The target was a bacterial plasmid maintenance system killer protein.

Target sequence: MIKSFADRDTERLFMGRKSRAIPEQARRRAQVKLAQLNRVESVEELARPPGNRLHKLSGDREGQWSVSINARYRICFLFEDGDAHDVEVTDYH

Starting nanobody, numbered sequentially along the chain: QVQLVESGGGLVQAGGSLRLSCAASGIDFTYAFMAWYRQDPGKQRALVARISPSGITYYDDSVKGRFTISRDNAKNTVHLQMNSLKPEDTAVYYCNAREAGSWENYWGQGTQVTVSS

This is the structural model for those sequences.
Amino acid sequence: MIKSFADRDTERLFMGRKSRAIPEQARRRAQVKLAQLNRVESVEELARPPGNRLHKLSGDREGQWSVSINARYRICFLFEDGDAHDVEVTDYH
Amino acid sequence: QVQLVESGGGLVQAGGSLRLSCAASGIDFTYAFMAWYRQDPGKQRALVARISPSGITYYDDSVKGRFTISRDNAKNTVHLQMNSLKPEDTAVYYCNAREAGSWENYWGQGTQVTVSS
């Protein structure tokens, strides 16, 4: 279950409100991924579908996970005891 | 303009304790990932501890059980409580901030920690 967001625009996106986190054309895809993140009980469930490209991050983001939205945008989050924390939609640099 | 100001470094005997503080300004602190890094001479900065906006912590294995990171969102400060200090903890310690959804990392000037045997 999603317990917190790292920014307001990601929270608005999850709530179905206008958001600057992602372009309009990719909004529904992002909301589908966020809804999946809210339903899972383990991070490994996010390995499906393979297009999620679930993986751990390293370096400055050590301990975070990534799920792809599209070629430009992803969801980064911490996963603890069946819950997602500090969920953020960000672009690739 | 973002500023991070460290304090609390110094000289301490092995087995002793220090508390580092970092005061942040010019950043939306409630949406910042805060961290402490340390740097030995001639080496790259290494992550020591991180605390997320929601308070989830990460520690390097070399400091687990000895160091505690905490944040005070009301005062825009992050702290590193360093207990059971060892000579190998001697380094310059840097405060780091990253805003969520941003690629910008901000750094303090660093504070020296010296642990004598």
């Amino acid at each position: 279950m999603i317990k917190s967001f790292a920014d307001r625009d990601t929270e608005r996106l999850f709530m179905g409100r206008k958001s600057r986190a992602i372009p309009e054309q990719a909004r529904r895809r992002a909301q589908v991924k966020l809804a999946q993140l809210n339903r899972v009980e383990s991070v490994e469930e996010l390995a499906r579908p393979p297009g999620n490209r679930l993986h751990k991050l390293s370096g400055d983001r050590e301990g975070q996970w990534s799920v792809s939205i599209n070629a430009r945008y992803r969801i980064c989050f911490l996963f603890e005891d069946g819950d997602a924390h500090d969920v953020e939609v960000t672009d690739y640099h | 303009q973002v500023q991070l100001v460290e304090s609390g470094g110094g000289l301490v005997q092995a087995g002793g304790s220090l508390r580092l503080s970092c005061a942040a300004s010019g950043i939306d602190f409630t949406y910042a990932f805060m961290a402490w890094y340390r740097q030995d001479p001639g080496k790259q900065r290494a992550l020591v501890a991180r605390i997320s906006p929601s308070g989830i912590t990460y520690y390097d294995d070399s400091v687990k059980g000895r160091f505690t990171i905490s944040r005070d969102n009301a005062k825009n400060t992050v702290h590193l409580q360093m207990n059971s200090l060892k000579p190998e903890d001697t380094a310059v310690y840097y405060c780091n901030a990253r805003e969520a959804g941003s690629w910008e990392n901000y750094w303090g000037q660093g504070t020296q920690v010296t642990v004598s045997s």

All structures and effects on binding described here were predicted by computation, and none was measured.

The first design, p.Ser52Asn + p.Pro53Arg, ranked far lower than the starting nanobody, which remained the baseline. In the binder's CDR2, Ser52 had hydrogen-bonded to target Asp86, while Pro53 just grazed the same residue. The mutant could not be placed reliably on the target, so its contacts were unknown, but two larger side chains may have crowded a loop that lay close against the aspartate.

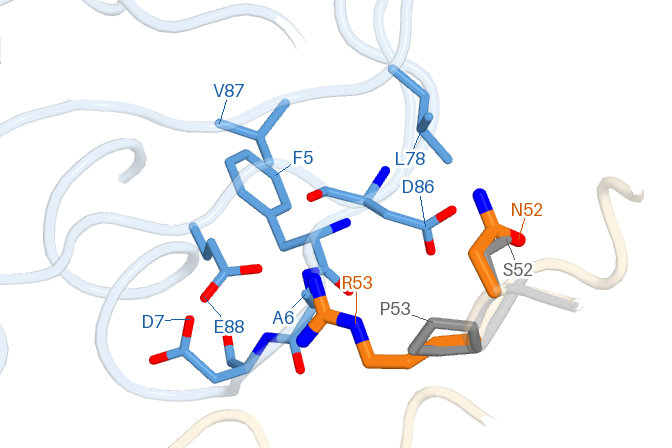
The p.Ser52Asn + p.Pro53Arg design is laid onto the baseline pose near target Ala6, Leu78 and Asp86, with old side chains gray, new ones orange and target residues blue. Dashes in these pictures mark polar contacts in a single prediction; the text goes by what most predictions agree on, which may be fewer bonds.

With p.Tyr31Val + p.Ala100Thr, the nanobody also ranked far lower. Tyr31 in CDR1 had rested against target Ala6 and Asp7, and Ala100 in CDR3 against Ala6. No dependable complex emerged. Valine offers much less surface than an aromatic ring, and threonine adds a branch where only a methyl group had been, so either could have spoiled the fit around this target loop.

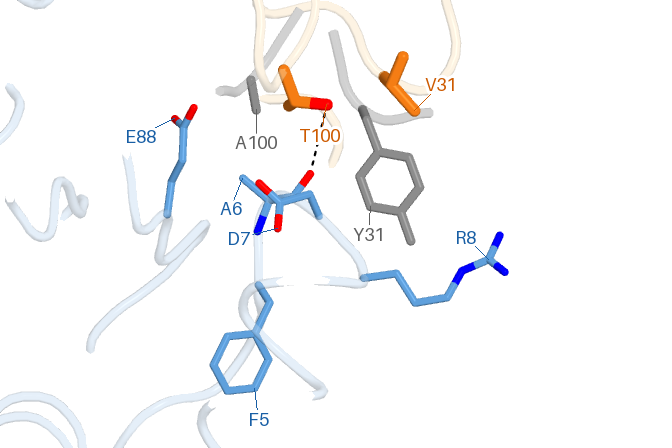
The p.Tyr31Val + p.Ala100Thr mutations are shown beside target Ala6, Asp7 and Arg8.

Next, p.Phe33Ile + p.Tyr58Val ranked far below the baseline. Phe33 in CDR1 had leaned on target Ala6, and Tyr58 in CDR2 on target Glu62. Both rings gave way to smaller, beta-branched side chains that perhaps could not reach those partners, although the binding mode was too uncertain to show this.

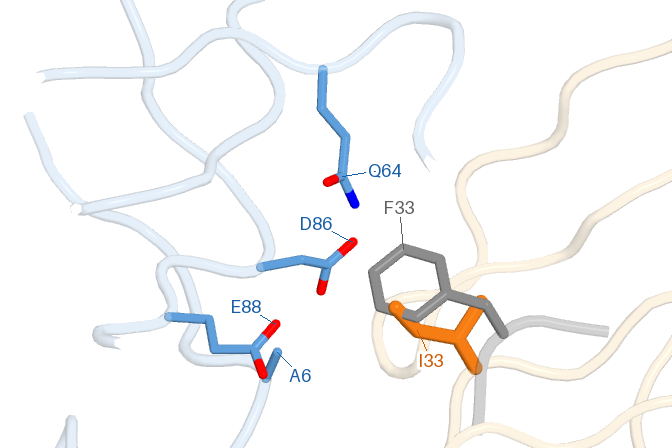
The p.Phe33Ile site is drawn with target Ala6, Gln64, Asp86 and Glu88.

The pair p.Tyr31Phe + p.Ala100Gly ranked far higher and became the baseline. Binder Phe31 kept the contacts with target Ala6 and Asp7 and extended them to Arg8. Gly100 only skimmed target Ala6, Asp7 and Glu88, while binder Phe33 gained packing against target Asp86 and Glu88. Removing a hydroxyl and a methyl group may have let CDR1 and CDR3 settle more snugly, helped by glycine's backbone freedom. Because the mutations came together, neither could be credited alone.

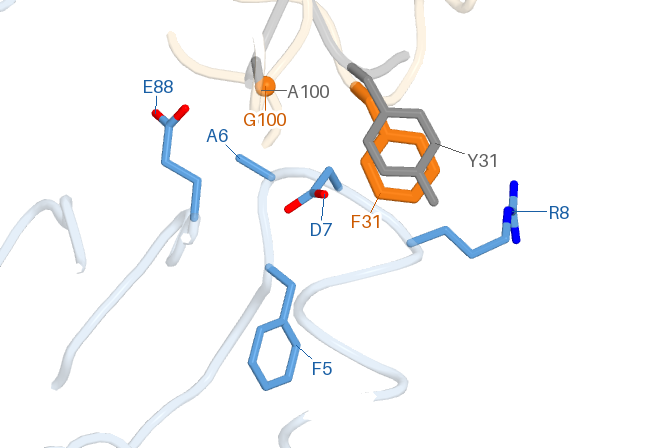
Target Ala6, Asp7, Arg8 and Glu88 are shown around p.Tyr31Phe + p.Ala100Gly.

Against this new baseline, p.Arg50Met + p.Ser52Met ranked far lower. In CDR2, Arg50 had donated a hydrogen bond to the backbone of target Glu62, and Ser52 had bonded to target Asp86. The methionines instead lay against target Asp60 and Leu78, respectively. Binder Arg98 and Trp103 picked up interactions with Asp60, but Phe33 lost its newly gained packing and Pro53 came away from target Ala6. Nonpolar contact was apparently a poor exchange for directional hydrogen bonds on this acidic surface.

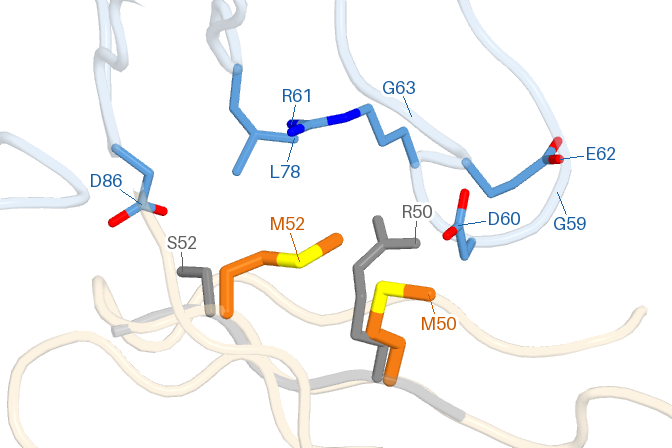
The p.Arg50Met + p.Ser52Met mutations appear with target Asp60, Glu62, Leu78 and Asp86.

A far lower rank followed from p.Ser52Arg + p.Ser102Glu. Binder Ser52 had been bonded to target Asp86, and Ser102 in CDR3 had made glancing contact with target Arg61 and Glu88. Arginine might seem a natural partner for an aspartate, but it was probably too long for a site that suited serine. The new glutamate could also have been repelled by Glu88. There was no trustworthy model of the complex to test either idea.

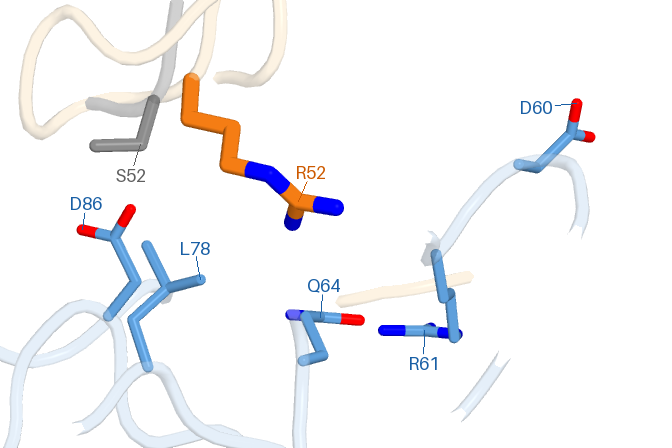
The p.Ser52Arg mutation is shown among target Gln64, Leu78 and Asp86.

The design carrying p.Arg50Lys + p.Gly100Leu ranked far lower as well. Its position on the target was unresolved. Lysine kept the charge of binder Arg50 but lacked the reach and flat guanidinium group that may have favored the bond to the target's Glu62 backbone. Leucine, meanwhile, put bulk where binder Gly100 had brushed past target Ala6, Asp7 and Glu88, plausibly more than that space could hold.

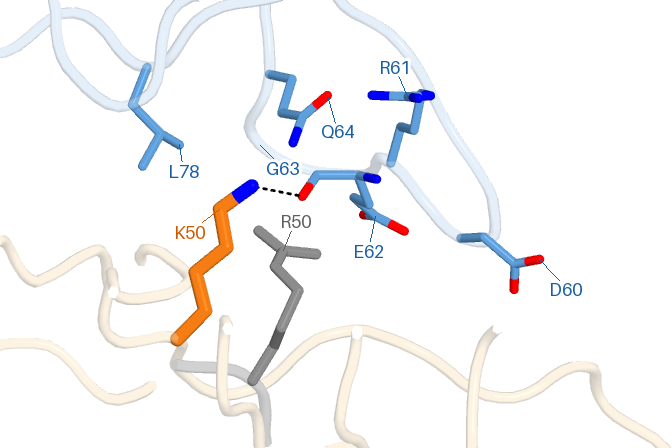
The p.Arg50Lys site is seen alongside the target stretch from Asp60 to Gln64.

Combining p.Pro53Ile + p.Trp103Tyr gave a design that ranked far lower. Binder Ile53 touched target Ala6 and Asp86, as proline had. In CDR3, Trp103 had hydrogen-bonded to target Asp91 and lain against His93; tyrosine kept both partners and spread its hydrogen bonds to target Thr90 and the backbone of Tyr92 and His93. Binder Arg50 also gained a bond to the target's Gly59 backbone, while Phe33 lost contact with target Glu88. These contacts did not explain the drop, and the extra hydrogen bonds did not translate into better predicted binding.

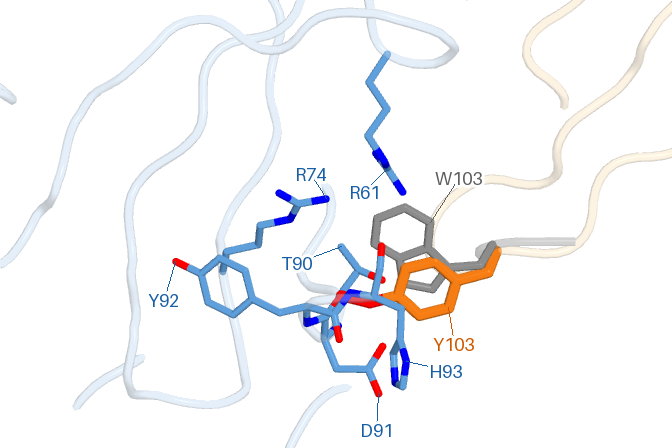
The p.Trp103Tyr mutation is drawn with target Thr90, Asp91, Tyr92 and His93.

The mutations p.Tyr58His + p.Arg98Phe left the nanobody ranked far lower. Binder His58 failed to maintain tyrosine's contact with target Glu62. Arg98 in CDR3 had formed a salt bridge with target Glu88 despite lying near the positive target Arg61. Phenylalanine removed that repulsion and packed against Arg61, but gave up the bridge, and binder Trp103 lost its bond to the side chain of target Asp91. The salt bridge may have been worth more than the repulsion cost.

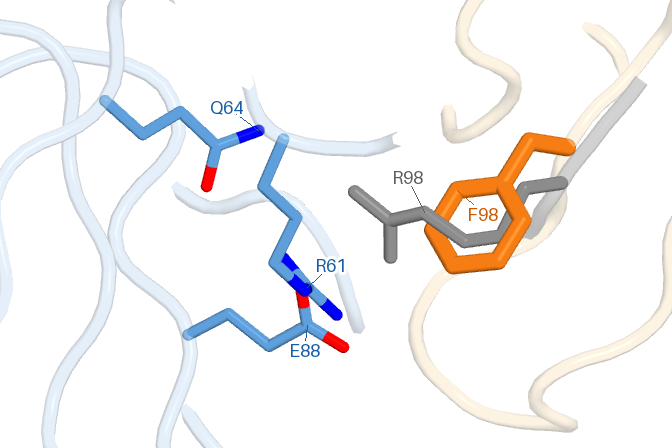
Target Arg61, Gln64 and Glu88 are shown around p.Arg98Phe.

The p.Thr30Arg + p.Pro53Ile design ranked lower. Thr30 in CDR1 had had no consistent partner, and arginine there brought a positive charge close to target Arg8. Binder Ile53 again preserved the contacts with target Ala6 and Asp86, and Phe33 again lost target Glu88. Charge repulsion was one plausible cost, and the loss of proline's restraint on the CDR2 backbone was another.

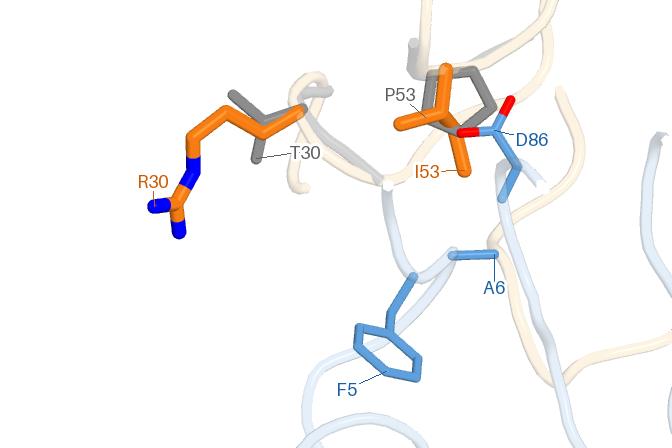
The p.Thr30Arg + p.Pro53Ile mutations are shown with target Phe5, Ala6 and Asp86.

With p.Pro53Glu + p.Trp103Ser, the design ranked far below the baseline. Binder Glu53 set its carboxylate beside that of target Asp86 and no longer met Ala6. Ser103 could bond to the backbone of target His93, but lost tryptophan's packing on that residue and its bonds to Asp91. Framework Tyr37 gained contact with target Asp60, which seemingly did not offset the repulsion and the missing ring.

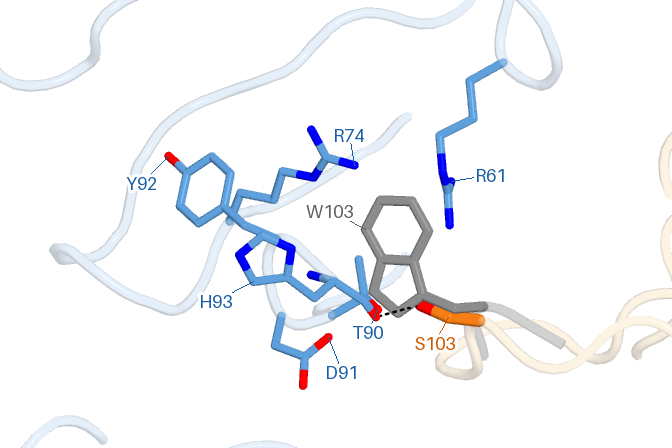
The p.Trp103Ser site is drawn near target Arg74, Asp91 and His93.

The pair p.Asp28Asn + p.Trp103Phe ranked about level with the baseline and was not carried forward. Asp28 in CDR1 had only grazed target Arg8, and asparagine found no lasting contact. Binder Phe103 lay against target Asp91 and His93 without tryptophan's hydrogen bonds. This suggested that aromatic packing mattered more here than hydrogen bonding. The earlier tyrosine design also had a ring, so its fall may have come from the hydroxyl, the accompanying Ile53, or both.

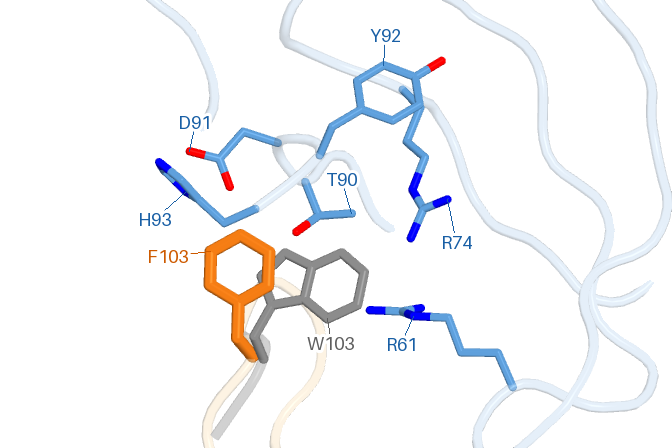
The p.Trp103Phe mutation appears beside the target segment from Thr90 to His93.

Next came p.Ser54Tyr + p.Arg98Tyr, which ranked far lower. Ser54 in CDR2 had held target Asp86 through both its backbone and its hydroxyl, and binder Arg98 had paired with target Glu88. The prediction gave no convincing arrangement for the mutant. A tyrosine hydroxyl sits much farther out than serine's and cannot replace arginine's charge, so both polar anchors were probably disturbed.

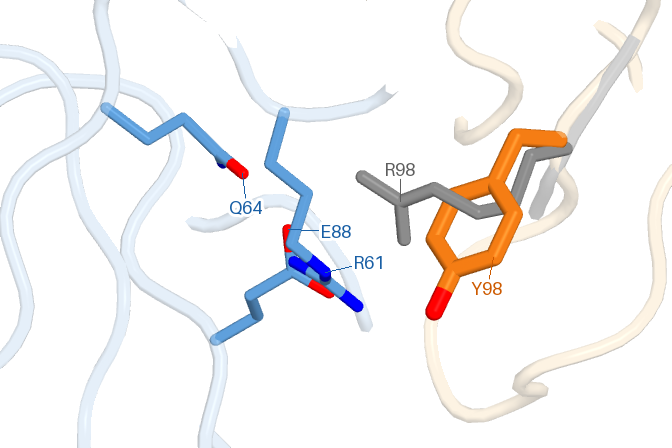
The p.Arg98Tyr mutation is laid onto the baseline pose with target Arg61, Gln64 and Glu88.

Introducing p.Phe31Met + p.Gly101Asp made the nanobody rank far lower. Binder Met31 covered target Ala6, Asp7 and Arg8, as phenylalanine had. In CDR3, however, the backbone hydrogen bond from Gly101 to target Glu88 disappeared. Asp101 bonded instead to the backbone of target Arg8 and pressed against the similarly charged Asp7, while binder Trp103 lost its bond to the side chain of target Asp91. The aspartate looked the likelier cause, perhaps by shifting CDR3, although it was not tested alone.

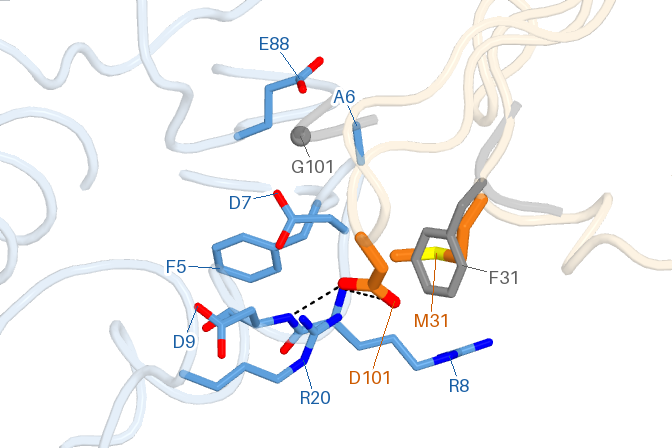
The p.Phe31Met + p.Gly101Asp mutations are drawn with target Ala6, Asp7, Arg8 and Glu88.

The p.Tyr58Leu + p.Asn105His design ranked higher and took over as the baseline. Binder Leu58 retained the contact with target Glu62 that histidine had failed to hold. In CDR3, Asn105 had scarcely reached target Asp60, whereas His105 both packed against it and hydrogen-bonded to it. The binder's Gly101 backbone also gained a bond to target Thr90, and Trp103 met target Arg61. A better grip on this target loop plausibly explained the gain, though neither mutation was isolated. Binder Phe33 lost its contacts with target Asp86 and Glu88, so these were apparently dispensable.

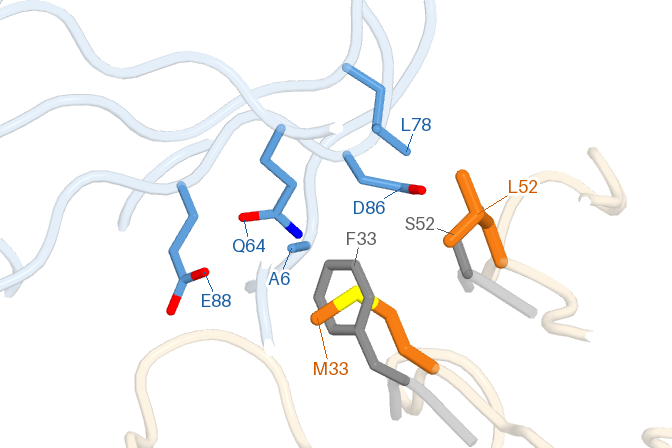
The p.Phe33Met + p.Ser52Leu mutations are shown with target Ala6, Leu78, Asp86 and Glu88.

Just before that design, while the baseline still carried Tyr58 and Asn105, p.Phe33Met + p.Ser52Leu had ranked far lower and been left behind. It replaced the binder ring that met target Ala6, Asp86 and Glu88 with a flexible chain, and removed the Ser52 hydroxyl that bonded to Asp86. No reliable complex was obtained. Every larger residue tried at binder position 52 thus accompanied a steep fall, although always alongside another mutation.

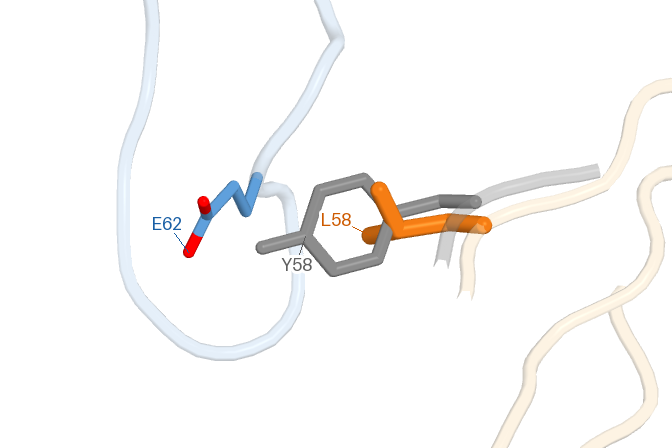
The p.Tyr58Leu mutation is shown next to target Glu62.

On the baseline carrying Leu58 and His105, p.Phe31Glu + p.Ser102Glu ranked lower. Binder Phe31 had spanned target Phe5 through Arg8. Glutamate kept Ala6 and Asp7 and bonded to the Arg8 backbone, but no longer reached Phe5. Binder Glu102 preserved serine's backbone bond to target Arg61, and Phe33 regained target Asp86 and Glu88, yet the main-chain bond between binder Gly100 and target Ala6 was lost. A looser fit around the Ala6 loop was the likely cost.

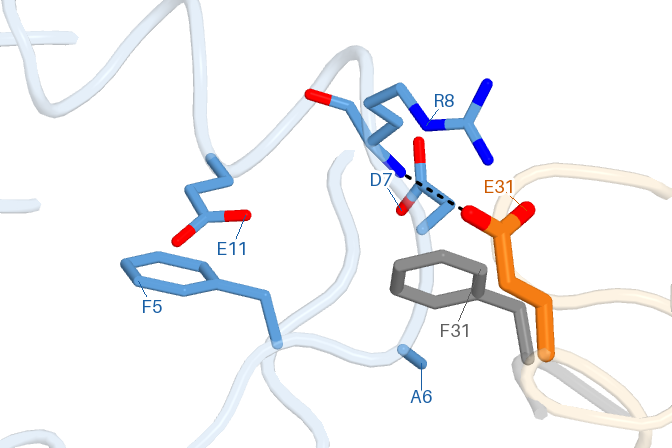
The p.Phe31Glu site is drawn with target Phe5, Ala6, Asp7 and Arg8.

The best design overall carried p.Tyr31Phe + p.Tyr58Leu + p.Ala100Gly + p.Asn105His. It ranked far higher than the starting nanobody, and its interface was predicted with confidence.

Final sequence: QVQLVESGGGLVQAGGSLRLSCAASGIDFTFAFMAWYRQDPGKQRALVARISPSGITLYDDSVKGRFTISRDNAKNTVHLQMNSLKPEDTAVYYCNAREGGSWEHYWGQGTQVTVSS

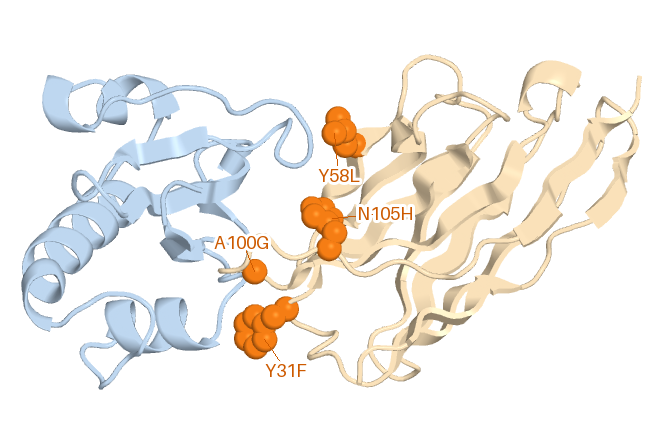
The whole final complex is shown with the target pale blue, the binder pale orange and the side chains that differ from the start as orange spheres.

The predictions favored a binder that fitted closely around the target's Phe5 to Arg8 stretch, with phenylalanine at binder positions 31 and 33 and, in the final model, a salt bridge from binder Asp28 to target Arg8. Glycines at binder positions 100 and 101 offered backbone hydrogen bonds to target Ala6, Glu88 and Thr90. The target's acidic residues were best met by well-placed polar partners: binder Ser52 and Ser54 for Asp86, Arg98 for Glu88, Arg50 for the Glu62 backbone and His105 for Asp60. Further packing came from binder Pro53, Ile56 and Leu58, and from tryptophan or phenylalanine at position 103 against target His93.

Since all mutations came in pairs, the preferences at single positions remained inferences. Within that limit, the predictions disfavored bulk at binder positions 52, 54, 100 and 101, replacement of Arg50 or Arg98, and loss of the rings at 31, 33 or 103. They also weighed against placing a like charge beside target Asp7, Arg8 or Asp86.